The target was I-kappa-B like protein N2.

Target sequence: MDSSDKSNLPLLLEIDWERHEAYTGENIFHVIAKKGWLKMLCALEGLVDEKIKPWLRKWSRDGNTCLHEAALRNKGPQAIRIMEKLIEYGADLNLKSSCHKPVLHVAVERNDYELVAWICQQPGINLEAEDFYKFTAHQLASKKNLNNDKKMVKILETYGAIPRQDGSSEDEVSDSEEKSDSE

Starting binder sequence: MRPTRAERVRRYARAAARAFGIEVPEEELTEPGGIALLRRLLERLRRRRRRRGEGEDDMSVEEQTLSAALYFL

Predicted complex (target, then binder):
């Protein structure tokens, strides 16, 4: 058992952490996050140094950081475990994609309630971050209420996200009471 | 400065051969030979995992690492 752990170490040491794939712009952390390779990510402990930290904050050609990839390609506890390790290694949960999208917005769009709750509890998280269209996560979740998904709004408010009036322009009109009475 | 692709392939293949206890003559560690070795080892791990009825969430650290190495060649 110990020999199999030691036998994997030479292969890990040969990986060039300062490279990106030419066509995707993805570095190893994008790929690990996208593929959900948690065991490899954990095996990097003690091998990641300060020279690697900037690579944890790079955009791929799709405009995503590795944290965006983790949130897009994984779900719930698996996404959380991957993101915890990436943050430990130096990833920044408040960095937006190249299109100005916060990671929190990705989790909200995917209805990943457990991930949203976890993100909202992270030290230093900016719950009021706006995407390119100036929508906070609460506004984005409020627009989805028309699809009977009130759970996301409740989670965000539970952790201190500020309720916003303009989740949709129809909700800003005085007919919200009429909508509840219109059965 | 930075290793060439052929140098990376030889280093990866040599490390992988050592990890799997496989003796490979140095003259066979060309770029095509090294890539073939890495792919063969990855396929061996995938077959072993599939025989156990396991999916991608059950990939070993070795399988994940070989997959990453081949991705970044």
């Amino acid at each position: 058992m110990d020999s199999s752990d030691k036998s994997n170490l030479p292969l890990l040491l040969e990986i060039d952490w300062e490279r990106h794939e030419a066509y995707t712009g993805e570095n190893i952390f994008h790929v690990i996050a996208k593929k959900g390779w948690l065991k490899m990510l954990c095996a990097l402990e003690g091998l990641v140094d300060e020279k690697i930290k900037p690579w944890l904050r790079k955009w791929s050609r799709d405009g995503n950081t590795c944290l965006h990839e983790a949130a897009l390609r994984n779900k719930g506890p698996q996404a959380i475990r991957i993101m915890e390790k990436l943050i430990e290694y130096g990833a920044d949960l408040n960095l937006k994609s190249s299109c100005h999208k916060p990671v929190l917005h990705v989790a909200v769009e995917r209805n990943d309630y457990e991930l949203v709750a976890w993100i909202c509890q992270q030290p230093g998280i900016n719950l009021e971050a706006e995407d390119f269209y100036k929508f906070t996560a609460h506004q984005l979740a409020s627009k989805k209420n028309l699809n009977n998904d009130k759970k996301m709004v409740k989670i965000l408010e539970t952790y201190g996200a500020i309720p916003r009036q303009d989740g949709s322009s129809e909700d800003e009109v005085s007919d919200s009471e009429e909508k509840s009475d219109s059965e | 400065m930075r290793p060439t692709r052929a140098e990376r392939v030889r280093r990866y293949a040599r490390a992988a051969a050592r990890a799997f206890g496989i003796e490979v003559p140095e003259e066979e560690l060309t770029e095509p030979g090294g890539i073939a070795l890495l792919r063969r080892l990855l396929e061996r791990l995938r077959r072993r995992r599939r025989r156990r009825g396991e999916g991608e969430d059950d990939m070993s650290v070795e399988e994940q690492t070989l997959s990453a190495a081949l991705y970044f060649l």

All structures and binding outcomes described here came from computational prediction, and none was measured.

## Design 1: R8K/Y71L

R8K/Y71L gave a binder predicted to be on par with the parent (the best design so far), which was kept. K8 remained near the like charge of target R19 but added a salt bridge to target D16. Y71 had packed against target E21 and V31 and hydrogen-bonded to T24 and E26, whereas L71 only grazed V31 and W37. Either those tyrosine contacts mattered little or the new salt bridge offset their loss.

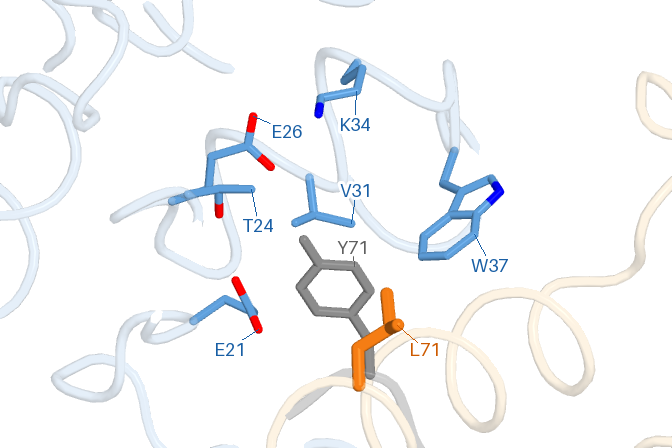
Y71L near target E21, T24, E26, V31 and W37, with the old side chain gray, the new one orange and target residues blue. Only one of the repeated predictions is pictured each time, with dashes for its possible hydrogen bonds; the discussion ignores those that don't recur across predictions.

## Design 2: Q64G/F72Y

According to the model, Q64G/F72Y greatly diminished binding. In the parent, Q64 in helix 3 had lain against target W37 and K39 and hydrogen-bonded to the backbone of K39 and M40, while the loop residue F72 had packed against target N27, I28 and V31. Glycine removes the side chain and tends to destabilize a helix, but this design could not be placed reliably on the target, so no specific contact could be blamed.

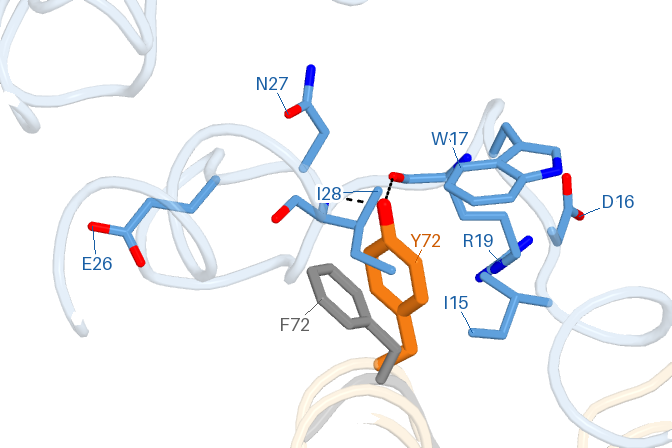
F72Y with target R19, E26, N27 and I28.

## Design 3: R2G/E62S

When R2G/E62S was introduced, predicted binding held steady, and the parent stayed. G2 gave up the salt bridges from the binder's N-terminal loop to target D16 and E18. S62 only brushed target D2 and N8, where E62 had packed against N8. Both original side chains seemed dispensable, perhaps because exposed polar contacts gain little over contact with water.

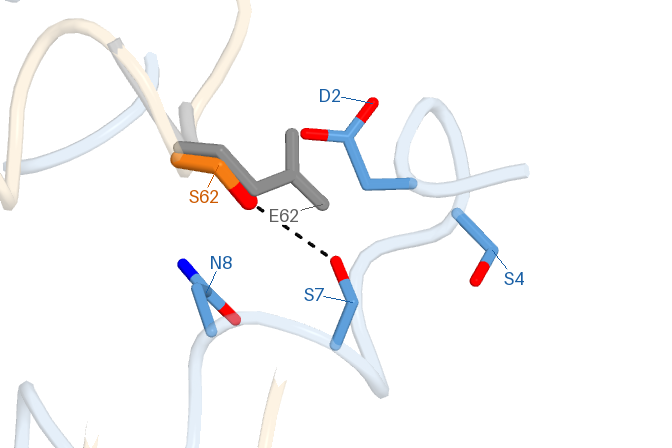
E62S with target D2, S4, S7 and N8.

## Design 4: R11Y/Q64L

With R11Y/Q64L in place, the modelled binder engaged the target far worse than the parent did. Y11 still packed against target E14, with a hydrogen bond replacing the salt bridge. L64 covered target W37, K39 and M40, but lacked the amide needed to bond to their backbone. Those missing bonds were a plausible cause, although the lost salt bridge could have contributed.

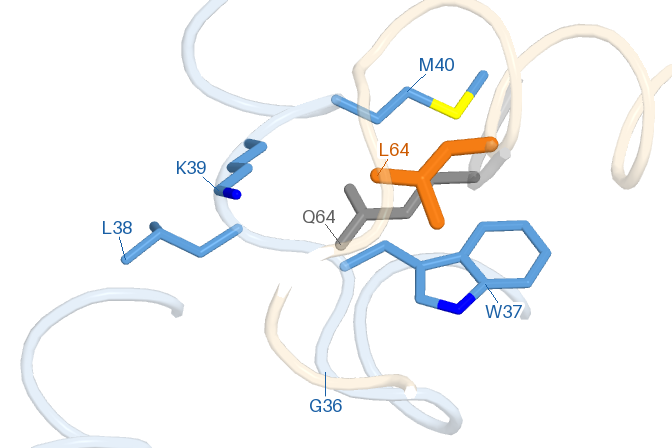
Q64L with target W37, K39 and M40.

## Design 5: R8E/A15V

R8E/A15V came out likely on par with the parent and was not adopted. The charge reversal at binder position 8 created a salt bridge to target R19 but put a like charge beside target D16. With both signs nearby, either charge probably met attraction and repulsion together. V15, also in helix 1, kept the alanine's contacts with target P10 and L11 and reached E14 as well.

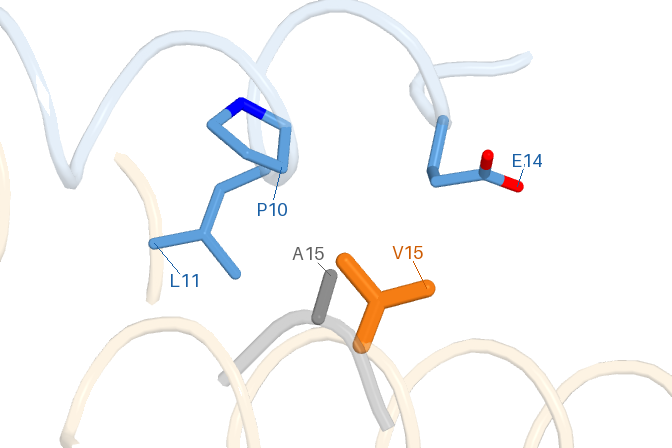
A15V with target P10, L11 and E14.

## Design 6: A68E/F72L

The model indicated that A68E/F72L weakened binding. E68 added target I28 to the W37 and M40 contacts of A68, but placed a carboxylate among hydrophobic side chains, where shedding water is costly. L72 kept the backbone hydrogen bond to target R19 and touched H20, E21 and I28, losing N27 and V31. Either the misplaced charge or the missing ring could have been responsible.

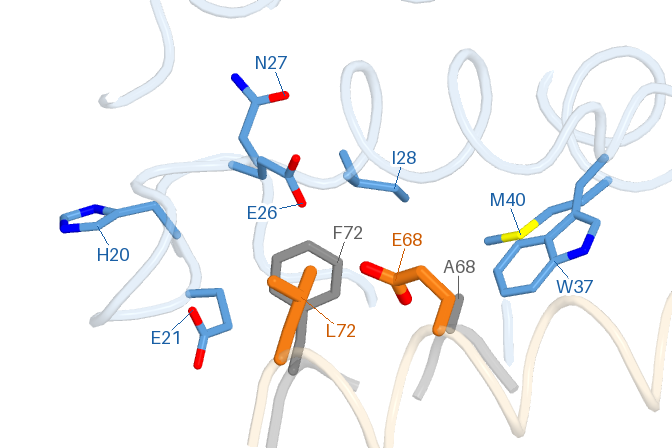
A68E/F72L with target H20, E21, I28, W37 and M40.

## Design 7: M59I/F72A

Introducing M59I/F72A lowered predicted binding. M59, in the loop before helix 3, had packed against target W37 and made a backbone hydrogen bond to K39; I59 scarcely reached K39. A72 retained only its backbone bond to target R19. Binder A68 and A69 picked up hydrophobic contacts, but apparently too little to replace the packing of two large side chains.

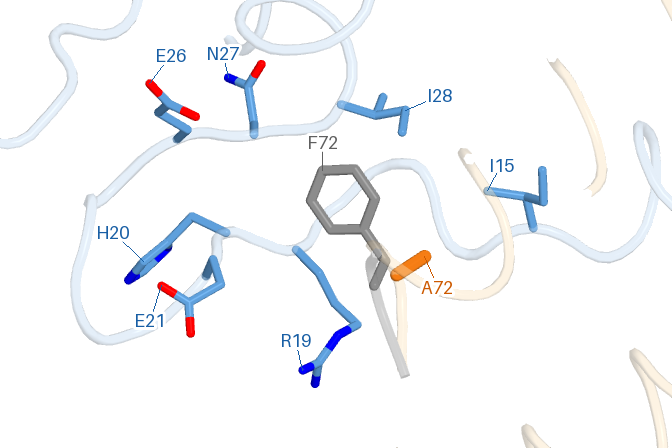
F72A with target R19, N27 and I28.

## Design 8: M59V/S60Y

With M59V/S60Y, the target was predicted to be engaged much less well than by the parent. V59 made no lasting contact, and Y60, like the serine before it, only skimmed target K39. A short, branched residue again failed to reproduce methionine's reach to target W37, though the contacts alone did not explain so large a drop.

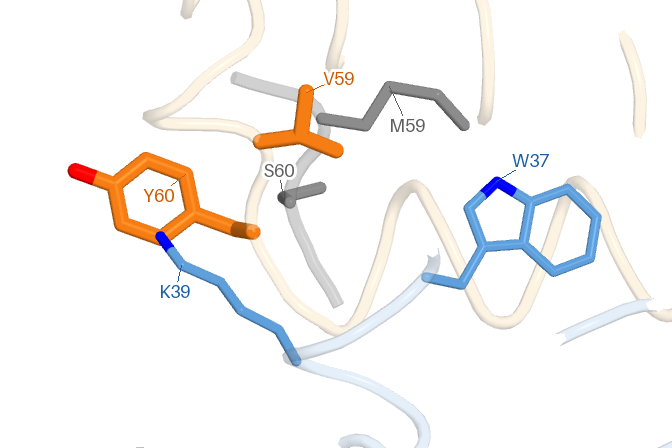
M59V/S60Y with target W37 and K39.

## Design 9: A19V/V61A

A19V/V61A yielded a binder predicted to be tighter than the parent, and it became the new parent. In helix 1, A19 had hardly reached target S7, whereas V19 packed against N8 and P10. In helix 3, A61 kept the valine's contact with target K39 and exchanged packing on N8 for a backbone hydrogen bond. Binder R18 also gained target P10, and E62 bonded to target S7. Adding bulk on one helix and trimming the other may have seated both better around this part of the target, but the mutations were not tested separately.

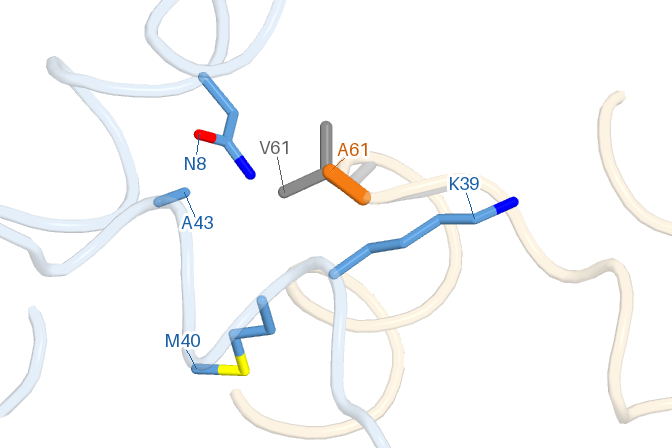
V61A with target N8 and K39.

## Design 10: Q64Y/Y71H

By the model's account, Q64Y/Y71H sharply reduced binding. Y64 packed against target W37, K39 and M40 without glutamine's backbone hydrogen bonds, and binder M59 and A61 lost their hold on target K39. H71 kept target E21 and V31 but lost the bond to E26. Since leucine had been tolerated at binder position 71, Q64Y was the likelier cause.

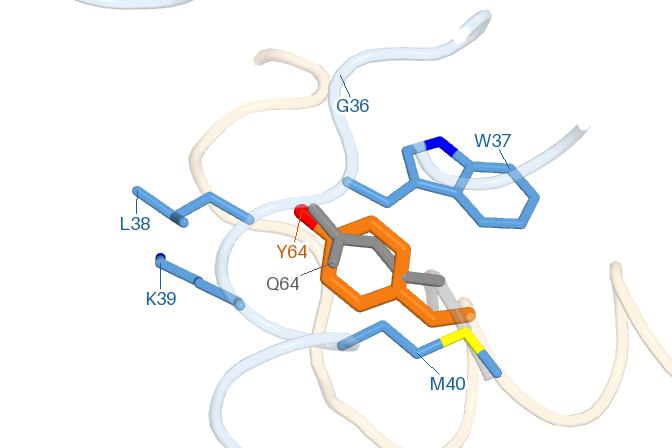
Q64Y with target W37, K39 and M40.

## Design 11: E62D/F72A

When E62D/F72A was introduced, modelled binding declined. The shorter D62 lost the hydrogen bond to target S7. In this parent, F72 had packed along target R19 to E21, E26 to I28, and V31, and A72 kept only the backbone bond to R19. Both designs containing F72A had fallen behind, while serine had been tolerated at binder position 62, which pointed to the missing ring.

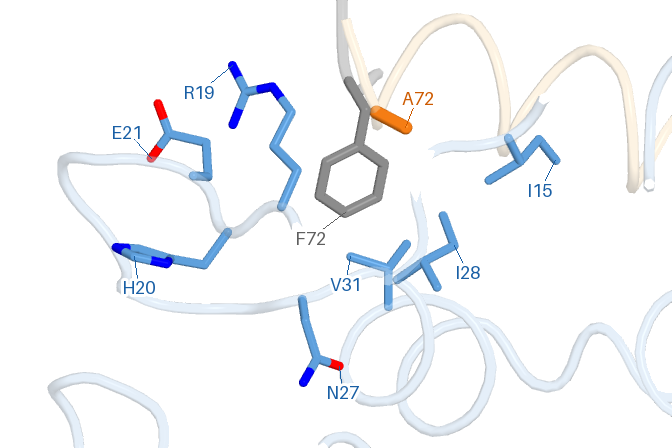
F72A with target R19, H20, E21, I28 and V31.

## Design 12: T65K/A68L

With T65K/A68L, predicted engagement was far poorer than the parent's. T65 in helix 3 had hydrogen-bonded to target N8 and packed against L11, L12 and M40. K65 lost N8 and L12 and brought a charge among target L9, L11 and M40. L68 added target I28 and I32, a chemically reasonable match, while helix 1 lost several contacts. The lysine seemed the poorer fit, although neither mutation was isolated.

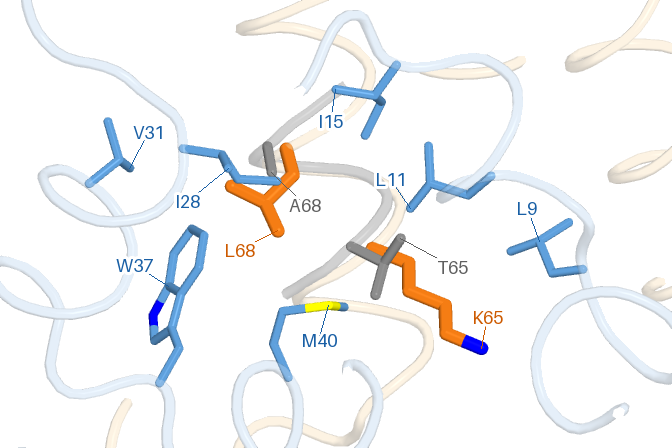
T65K/A68L with target L9, L11, I28, W37 and M40.

## Design 13: L66A/F72Y

L66A/F72Y produced a binder expected to be looser than the parent. A66 lost most of leucine's contact with target L11. Y72 hydrogen-bonded to the backbone of target E26, N27 and I28, but gave up the bond to R19 and much of phenylalanine's packing. The hydroxyl may have drawn the ring out of position, with the truncation at 66 a possible further cost.

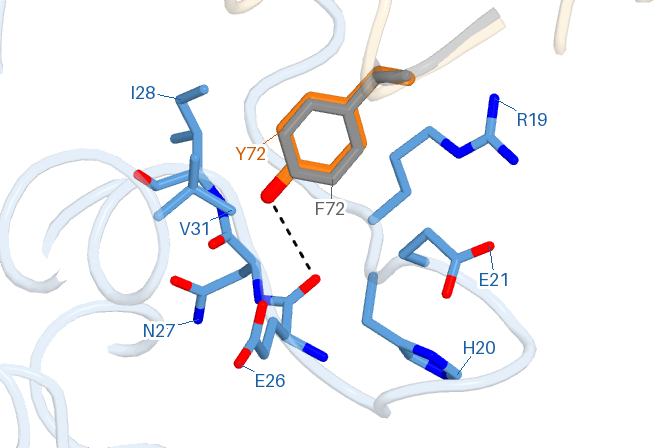
F72Y with target R19, E26, N27 and I28.

## Design 14: R18K/Q64R

The model suggested that R18K/Q64R greatly weakened binding. K18 packed against target P10 just as arginine had. R64 formed a salt bridge with target D5 and still touched W37, but lost the backbone bonds to K39 and M40. Binder M59 and A61 again let go of target K39, so a salt bridge elsewhere appeared to be no substitute for glutamine's bonds.

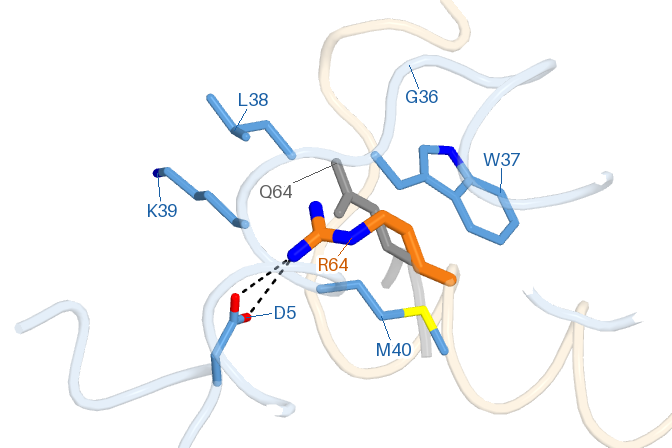
Q64R with target D5, W37, K39 and M40.

## Design 15: Q64L/S67K

On introduction of Q64L/S67K, predicted binding fell steeply. K67 preserved serine's contact with target W37. L64 packed against target W37 and M40 without bonding to the backbone, and binder M59 and A61 both lost target K39. Q64L had now accompanied a large drop with two different partners, strengthening the case for the amide.

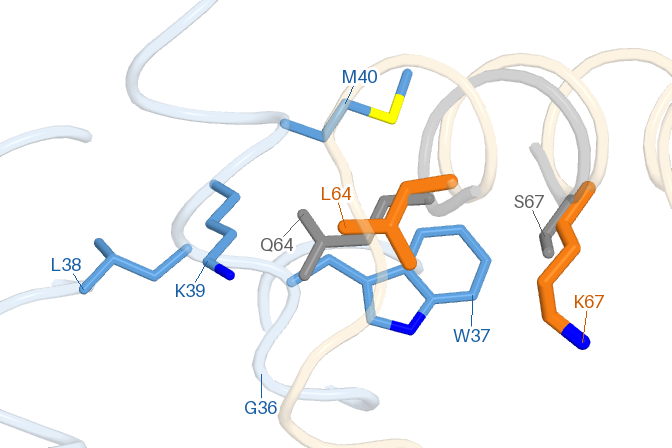
Q64L/S67K with target W37, K39 and M40.

## Design 16: A61F/T65L

With A61F/T65L, the model had the binder engaging less well than the parent. F61 spread over target N8, K39, M40 and A43, and L65 packed against target L11, L12 and I15. However, both positions lost their hydrogen bonds to target N8, and binder V19 and L66 lost target P10 and L11, respectively. The added bulk may have disturbed a close fit.

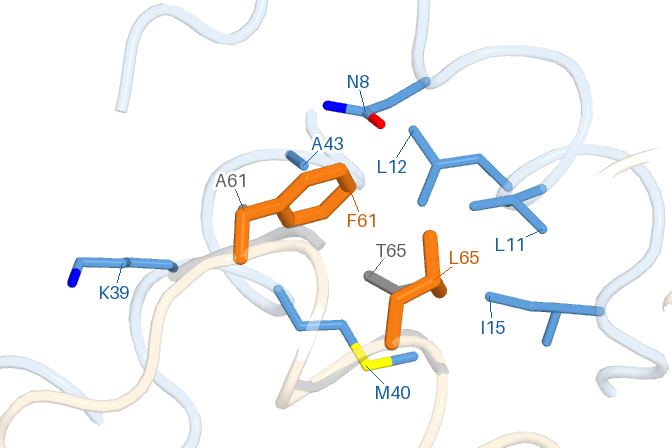
A61F/T65L with target N8, L11, I15, K39 and M40.

## Design 17: A68Y/A69I

A68Y/A69I gave a binder likely tighter than the parent and was carried forward. A68 had touched target W37 and M40, and Y68 extended this to I15, I28 and V31. I69 packed against target L11, which alanine had only grazed, and binder V19 gained L11 too. Binder T65, Y71 and F72 each shed some packing. Helix 3 probably filled spare hydrophobic space here, though each mutation's share was unresolved.

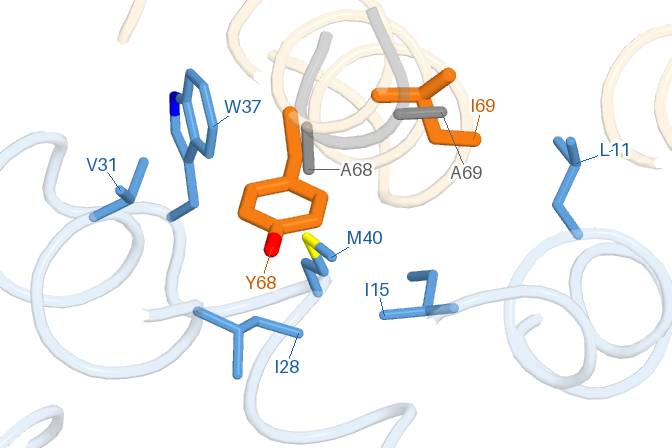
A68Y/A69I with target L11, I15, I28, V31, W37 and M40.

## Design 18: R2W/F72K

In the model, R2W/F72K diminished binding. R2 had been only loosely near target D16 and E18, and W2 packed against target R19. K72 lost phenylalanine's backbone bond to target R19 and its packing on R19, H20 and E21, merely brushing E26 and V31. As binder position 2 had tolerated glycine, losing F72 was the more probable cause.

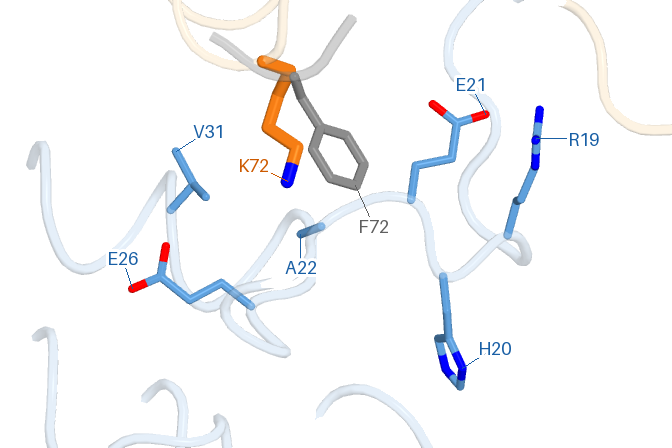
F72K with target R19, H20, E21, E26 and V31.

## Final design and target preferences

The best design was design 17, carrying A19V/V61A/A68Y/A69I. It had a confidently modelled interface and was predicted to bind better than the start.

Final binder sequence: MRPTRAERVRRYARAAARVFGIEVPEEELTEPGGIALLRRLLERLRRRRRRRGEGEDDMSAEEQTLSYILYFL

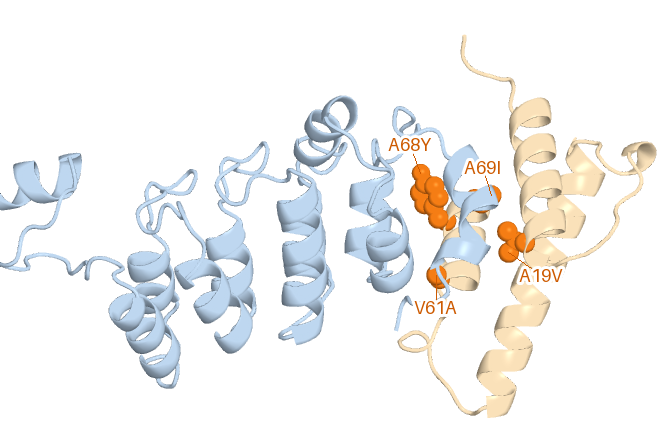
The final complex, with the target pale blue, the binder pale orange and side chains that differ from the start as orange spheres.

Although every mutation was tested in a pair, the predictions consistently favored keeping binder Q64 and F72. Every design that replaced Q64 lost its modelled bonds to the backbone of target K39 and M40, or a reliable pose altogether, and fell far behind. Every design that replaced F72, beside the target loop at R19 to E21, also fell behind.

The predictions further favored large, uncharged side chains at binder positions 68 and 69, with tyrosine against target I15, I28, V31, W37 and M40 and isoleucine against L11. Near target N8 and P10 they favored compact residues: binder V19, A61 and the hydrogen-bonding T65. Binder M59 and L66 also seemed worth keeping, while positions 2, 8, 15, 62 and 71 tolerated change.

The changes to avoid, on these predictions, were charges at binder positions 65 and 68, added bulk at 61 and 65 together, and any exchange of the Q64 hydrogen bonds for packing or a salt bridge.